Substitutions in a minibinder against cyclic pyranopterin monophosphate synthase

The target was bacterial cyclic pyranopterin monophosphate synthase.

Target sequence: MARASEASKASATWASGESRSGALSHVDDQGAAHMVDVSEKVATKRTAVAAGALRTSAHVVELISTGGLPKGDALATARVAGIQAAKRTSELIPLCHQLALTGVDIDFDVAESDIEITATVRSTDRTGVEMEALSAVSVAALTLYDMIKAVDPAARIDDIRVLRKEGGKTGMWTRS

Starting binder sequence: MISVEVRMKESFLFGSVDRTMEHFRNMDYPGLMFKEEGGFLYVRARFDERKMADLKALIMMVQGQPAEIREIPN

All structures and effects on binding described here were computed rather than measured.

(1) As a result of H23→E/F47→L, predicted affinity increased. In the binder's first helix, H23 had hydrogen-bonded to target Q84 through both backbone and side chain. E23 kept the backbone bond, lay against Q84 and formed a salt bridge with target R88, while binder M61 gained a contact with target V80. Position 47, in the third strand, made no lasting contact as either residue. An open-chain polar residue may suit position 23 better than the histidine ring, although neither substitution was tested alone. This mutant became the current lead.

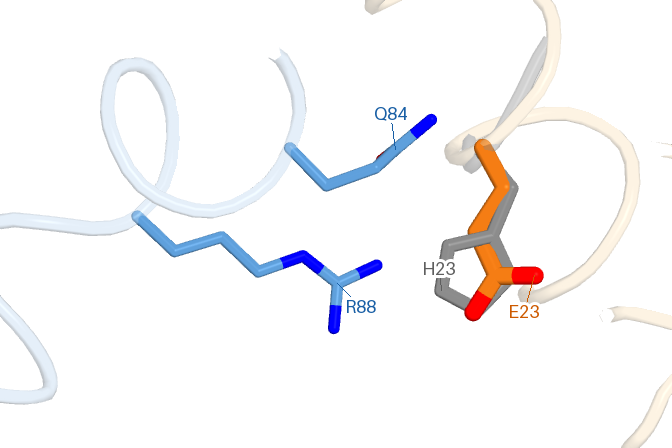
H23→E beside target Q84 and R88, with the old side chain in gray, the new one in orange and target residues in blue. These views use one predicted model apiece and draw its polar contacts as dashes; some don't hold up in repeat predictions, and the text doesn't count them.

(2) Introduced into the current lead, R25→Q/D54→N was a severe setback for predicted binding. Binder R25, in the first helix, had hydrogen-bonded to the backbone of target G17 and rested along the loop from G17 to S19. Binder D54, in the second helix, had formed a salt bridge with target R79 and touched V80. The mutant could not be placed reliably on the target, so its contacts were unknown. Replacing both charges with neutral amides may have loosened two separate anchors at once.

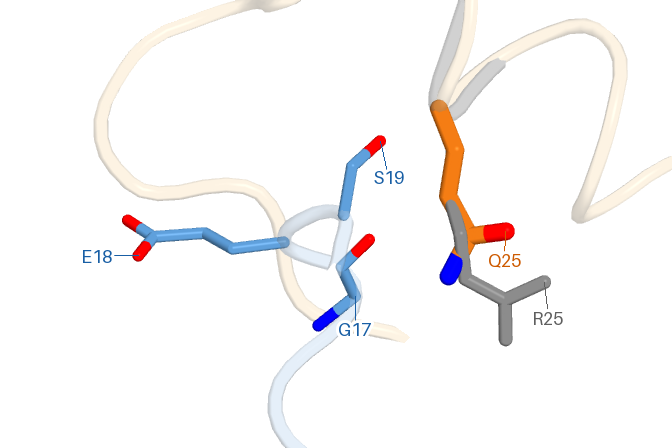
R25→Q, superimposed on the current lead's pose, with target G17, E18 and S19.

(3) With S11→E/F14→Y/M33→Q, the predicted interface was better than that of the current lead. Binder loop positions 11 and 14 had no persistent contact with the target before or after. In the second strand, M33 had lain against target W14, A15 and S16, whereas the more polar Q33 touched only W14. These contacts did not explain the gain, and no single substitution could be credited. All three were carried forward in the new lead.

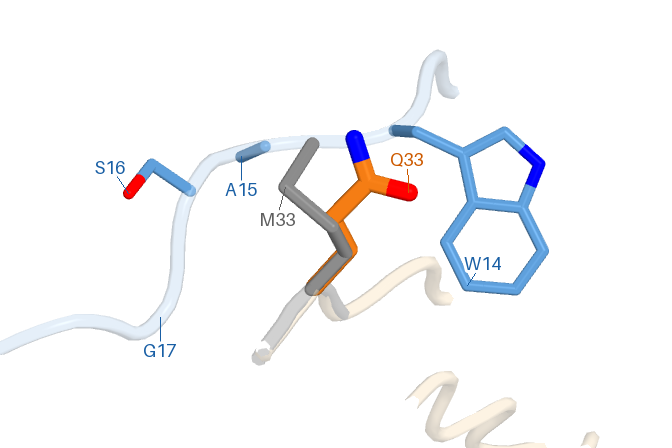
M33→Q with target W14, A15, S16 and G17.

(4) The calculations suggested that K9→R/E36→Q/F40→H left affinity where it was. Binder positions 9 and 40, in the first and third strands, did not engage the target in either form. Position 36, in the second strand, only grazed target A12, whether as an acid or an amide. The current lead was retained.

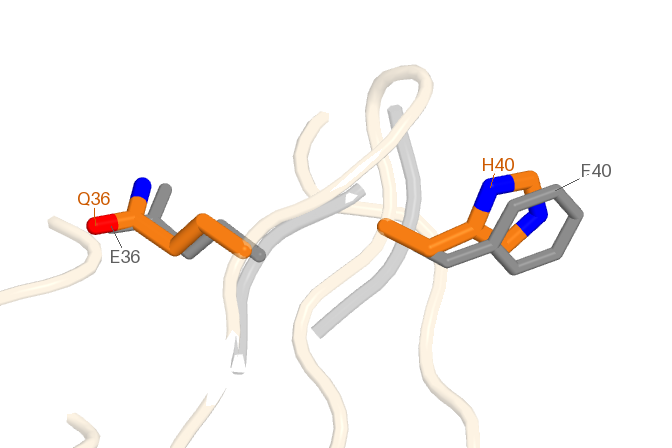
E36→Q and F40→H, with no target residue near enough to be drawn.

(5) K9→R/M21→K/E36→Q had a neutral influence on modelled binding. Binder R9 again found no partner, and Q36 only brushed target A12. Position 21, in the first helix, stayed out of the interface as either methionine or lysine. A close approach between the negative charges of binder E22 and target E91 disappeared without evident benefit, and the substitutions were not kept.

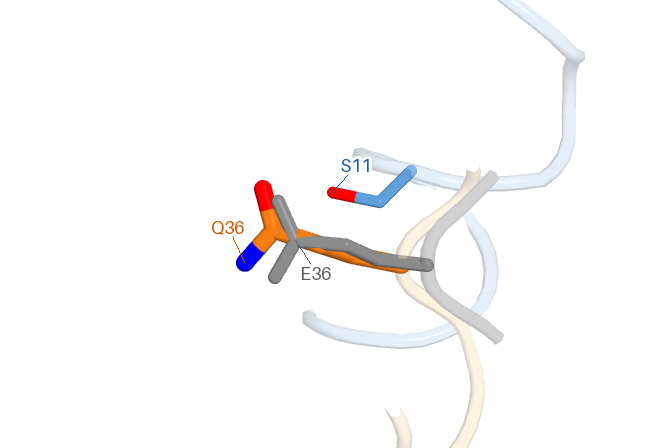
E36→Q with target S11.

(6) Predicted affinity after R25→Y/E36→L/L58→V was reduced. Binder Y25 lay against target G17 and R20 but lacked the arginine's hydrogen bond to the G17 backbone. L36 lost a marginal contact with target A12, and the smaller V58, in the second helix, still reached target V80. Elsewhere, binder E22 paired with target R88, binder A57 met V80, and binder M61 settled against Q84 as E23 ceased to do so. Poorer bonding to the loop or thinner cover over V80 could account for the decline, but the two were not separated.

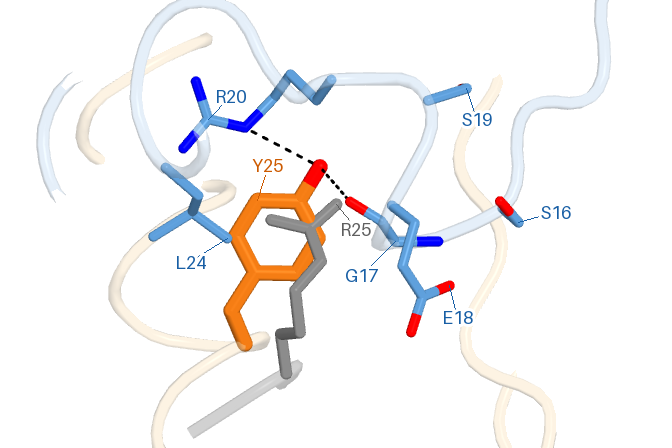
R25→Y with target S16, G17, E18, S19, R20 and L24.

(7) As a result of E22→D/D54→L/L58→K, computed affinity fell sharply. In the current lead, E22 of the first helix sat near target E91, D54 paired with target R79, and both D54 and L58 touched target V80. No dependable binding arrangement emerged for the mutant. Leucine cannot form the salt bridge, and lysine would bring a charge against a nonpolar valine, so either might have been costly. Mutant 2 had also lost D54 and fared very poorly, which implicated that acid without isolating it.

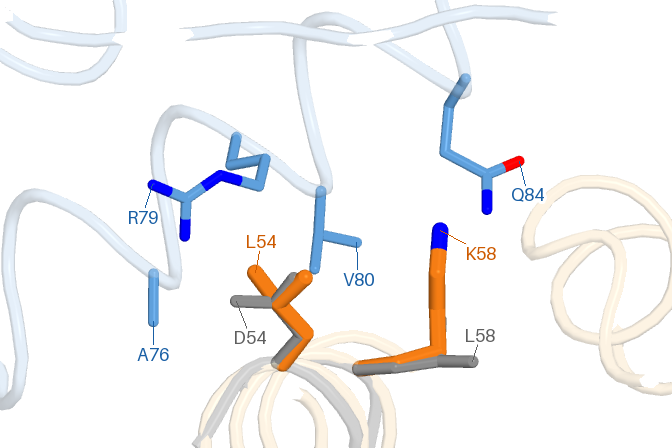
D54→L and L58→K, superimposed on the current lead's pose, with target A76, R79, V80 and Q84.

(8) Introduced into the current lead, M27→Y/L32→R was a large setback for modelled binding. Binder M27, at the end of the first helix, had nestled against target V80 and I83. Binder L32, in the following loop, had rested on target G17 and shared a main-chain hydrogen bond with it. The mutant's position on the target was too uncertain to assign contacts. A rigid tyrosine may not fit where flexible methionine did, and a charged arginine may have unsettled the close approach of the two backbones.

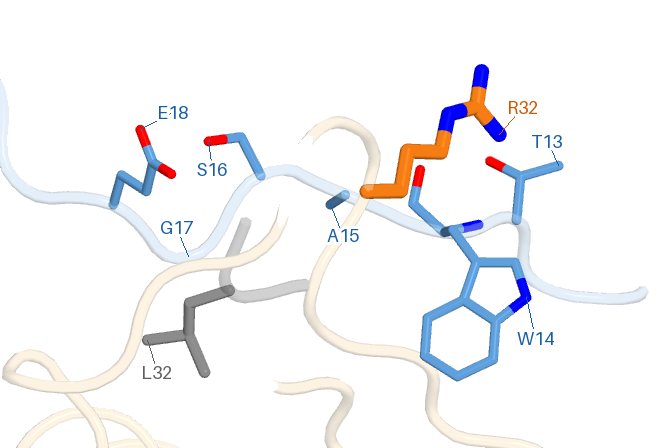
L32→R, superimposed on the current lead's pose, with target residues T13 through E18.

(9) With E5→I/E36→K/Y42→F, the predicted interface was about equal to that of the current lead. Binder positions 5 and 42, in the first and third strands, leaned on target W14 before and after. This suggested that the indole ring needed neighbouring surface more than a carboxylate or hydroxyl group. Reversing the charge at binder position 36 left its faint contact with target A12 intact. The lead did not change.

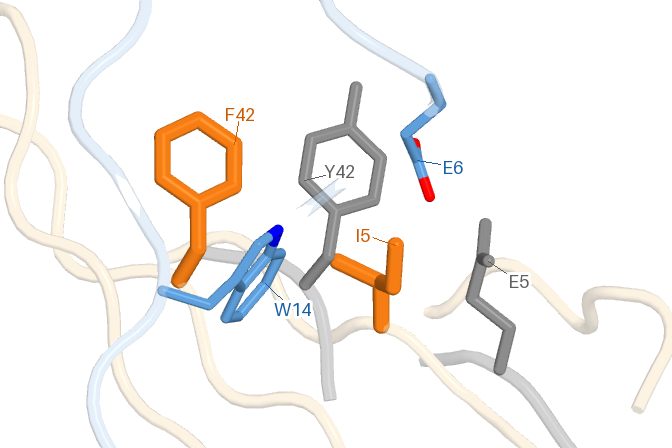
E5→I and Y42→F with target E6 and W14.

(10) The calculations suggested that V17→P/F40→H left affinity much as before. Neither binder position made a lasting target contact in either form. Proline often disrupts helices, but at position 17 of the first helix it carried no apparent cost to the modelled interaction. Neither substitution was adopted.

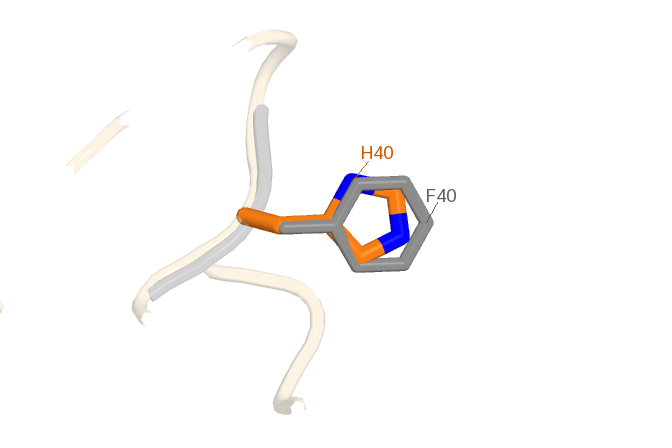
F40→H, with no target residue near enough to be drawn.

(11) E23→Q/F34→H/K35→E, within the binding region, had a neutral influence on predicted binding. Binder Q23 kept the contacts with target Q84 but gave up the salt bridge to R88. In the second strand, F34 had shared a main-chain hydrogen bond with target A15 and touched G17, and K35 had lain along target A12 to W14; neither replacement held on. The binder shifted, separating its E5 from W14 and its R25 from G17, and bringing its M61 against Q84. The contacts did not explain why so many losses were tolerated, but the R88 salt bridge appeared dispensable here. The current lead stood.

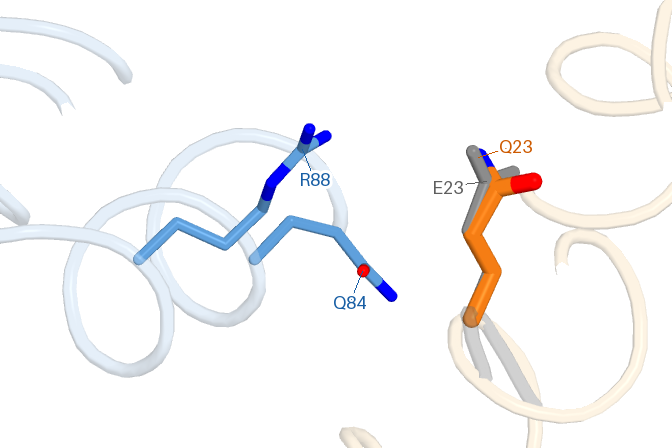
E23→Q with target Q84 and R88.

(12) Computed affinity after E5→Q/E23→D/F34→L was essentially unchanged. Despite its shorter reach, binder D23 preserved the backbone bond to target Q84 and the salt bridge with R88. Binder Q5 left target W14, and L34 lost the contacts with target A15 and G17. The hydrogen bond from binder R25 to G17 also went, as did the contact of binder K35 with target T13. This edge of the interface again seemed forgiving, and the lead was retained.

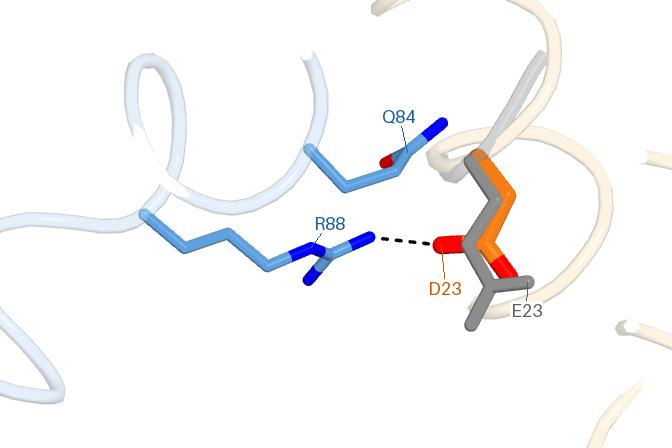
E23→D with target Q84 and R88.

(13) As a result of R44→P/A53→V, predicted affinity decreased. Binder R44, in the third strand, had lain against target W14, and P44 did not. Position 53, in the second helix, still only skimmed target D73 and A76. The binder moved, losing its E5 contact with W14 and its R25 contacts with target G17. Its R50 paired with target D107 but also met the like charge of R79. Proline lacks the amide hydrogen used in strand pairing, so distortion of the sheet was a plausible, unproven cause.

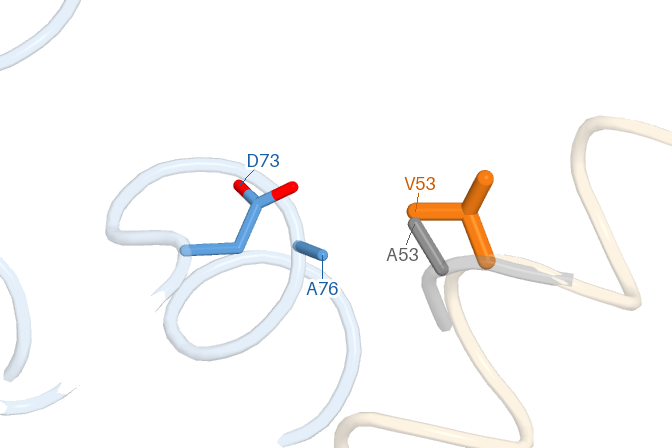
A53→V with target D73 and A76.

(14) Introduced into the current lead, E10→I/M21→K was a neutral change for modelled binding. Binder loop position 10 and helix position 21 remained outside the interface, which probably explained their tolerance of very different side chains. Binder K51 came near the similarly charged target R79 without a noticeable penalty. The substitutions were not carried forward.

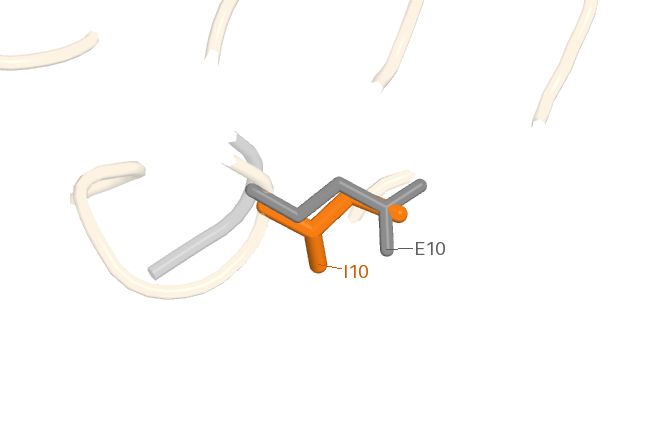
E10→I, with no target residue near enough to be drawn.

(15) With N26→Q/Q33→N, the predicted interface was worse than that of the current lead. Binder N26, in the first helix, had hydrogen-bonded to target Q84 and fitted against both Q84 and K87. Q26 still touched Q84 and kept a backbone bond to K87, but lost the Q84 hydrogen bond and the close fit against K87. N33 stayed on target W14. Among smaller adjustments, binder E23 exchanged its packing against Q84 for a hydrogen bond, and binder K35 left target T13. The extra methylene at position 26 may have misplaced the amide, though a contribution from position 33 could not be excluded.

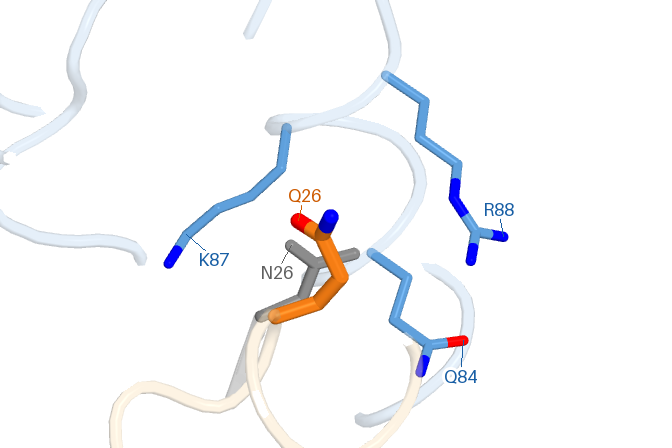
N26→Q with target Q84, K87 and R88.

The best design overall was mutant 3, which carried S11→E/F14→Y/H23→E/M33→Q/F47→L. It was predicted to bind better than the starting binder, and its interface was modelled with confidence.

Final binder sequence: MISVEVRMKEEFLYGSVDRTMEEFRNMDYPGLQFKEEGGFLYVRARLDERKMADLKALIMMVQGQPAEIREIPN

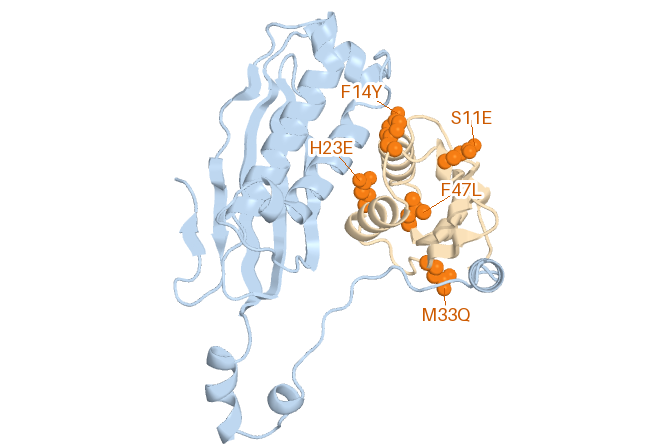
The final complex, with the target in pale blue, the binder in pale orange and the side chains that differ from the start as orange spheres.

The predictions favored a binder that covered the target's helical patch of A76, T77, V80, A81 and I83 with nonpolar side chains, here M27, A57, L58 and M61. Polar partners surrounded this patch: binder D54 and D28 supplied acids for target R79 and K87, and binder N26 offered a short amide to target Q84. Glutamate at binder position 23 faced target R88, although mutants bearing aspartate or glutamine did about as well. Along the target's A12 to S19 loop, binder R25, G31, L32 and F34 made hydrogen bonds involving the backbone, while positions 5, 33, 35, 42 and 44 surrounded target W14. Of these, positions 5, 34, 35 and 42 accepted other side chains.

Because every mutant combined substitutions, the features to avoid remained inferences. The predictions went most strongly against mutants that removed the acid at binder position 54, put a positive charge at 32 or 58, or placed an aromatic ring at 27. They also disfavored those that replaced R25, lengthened N26 or put proline into the strand at position 44.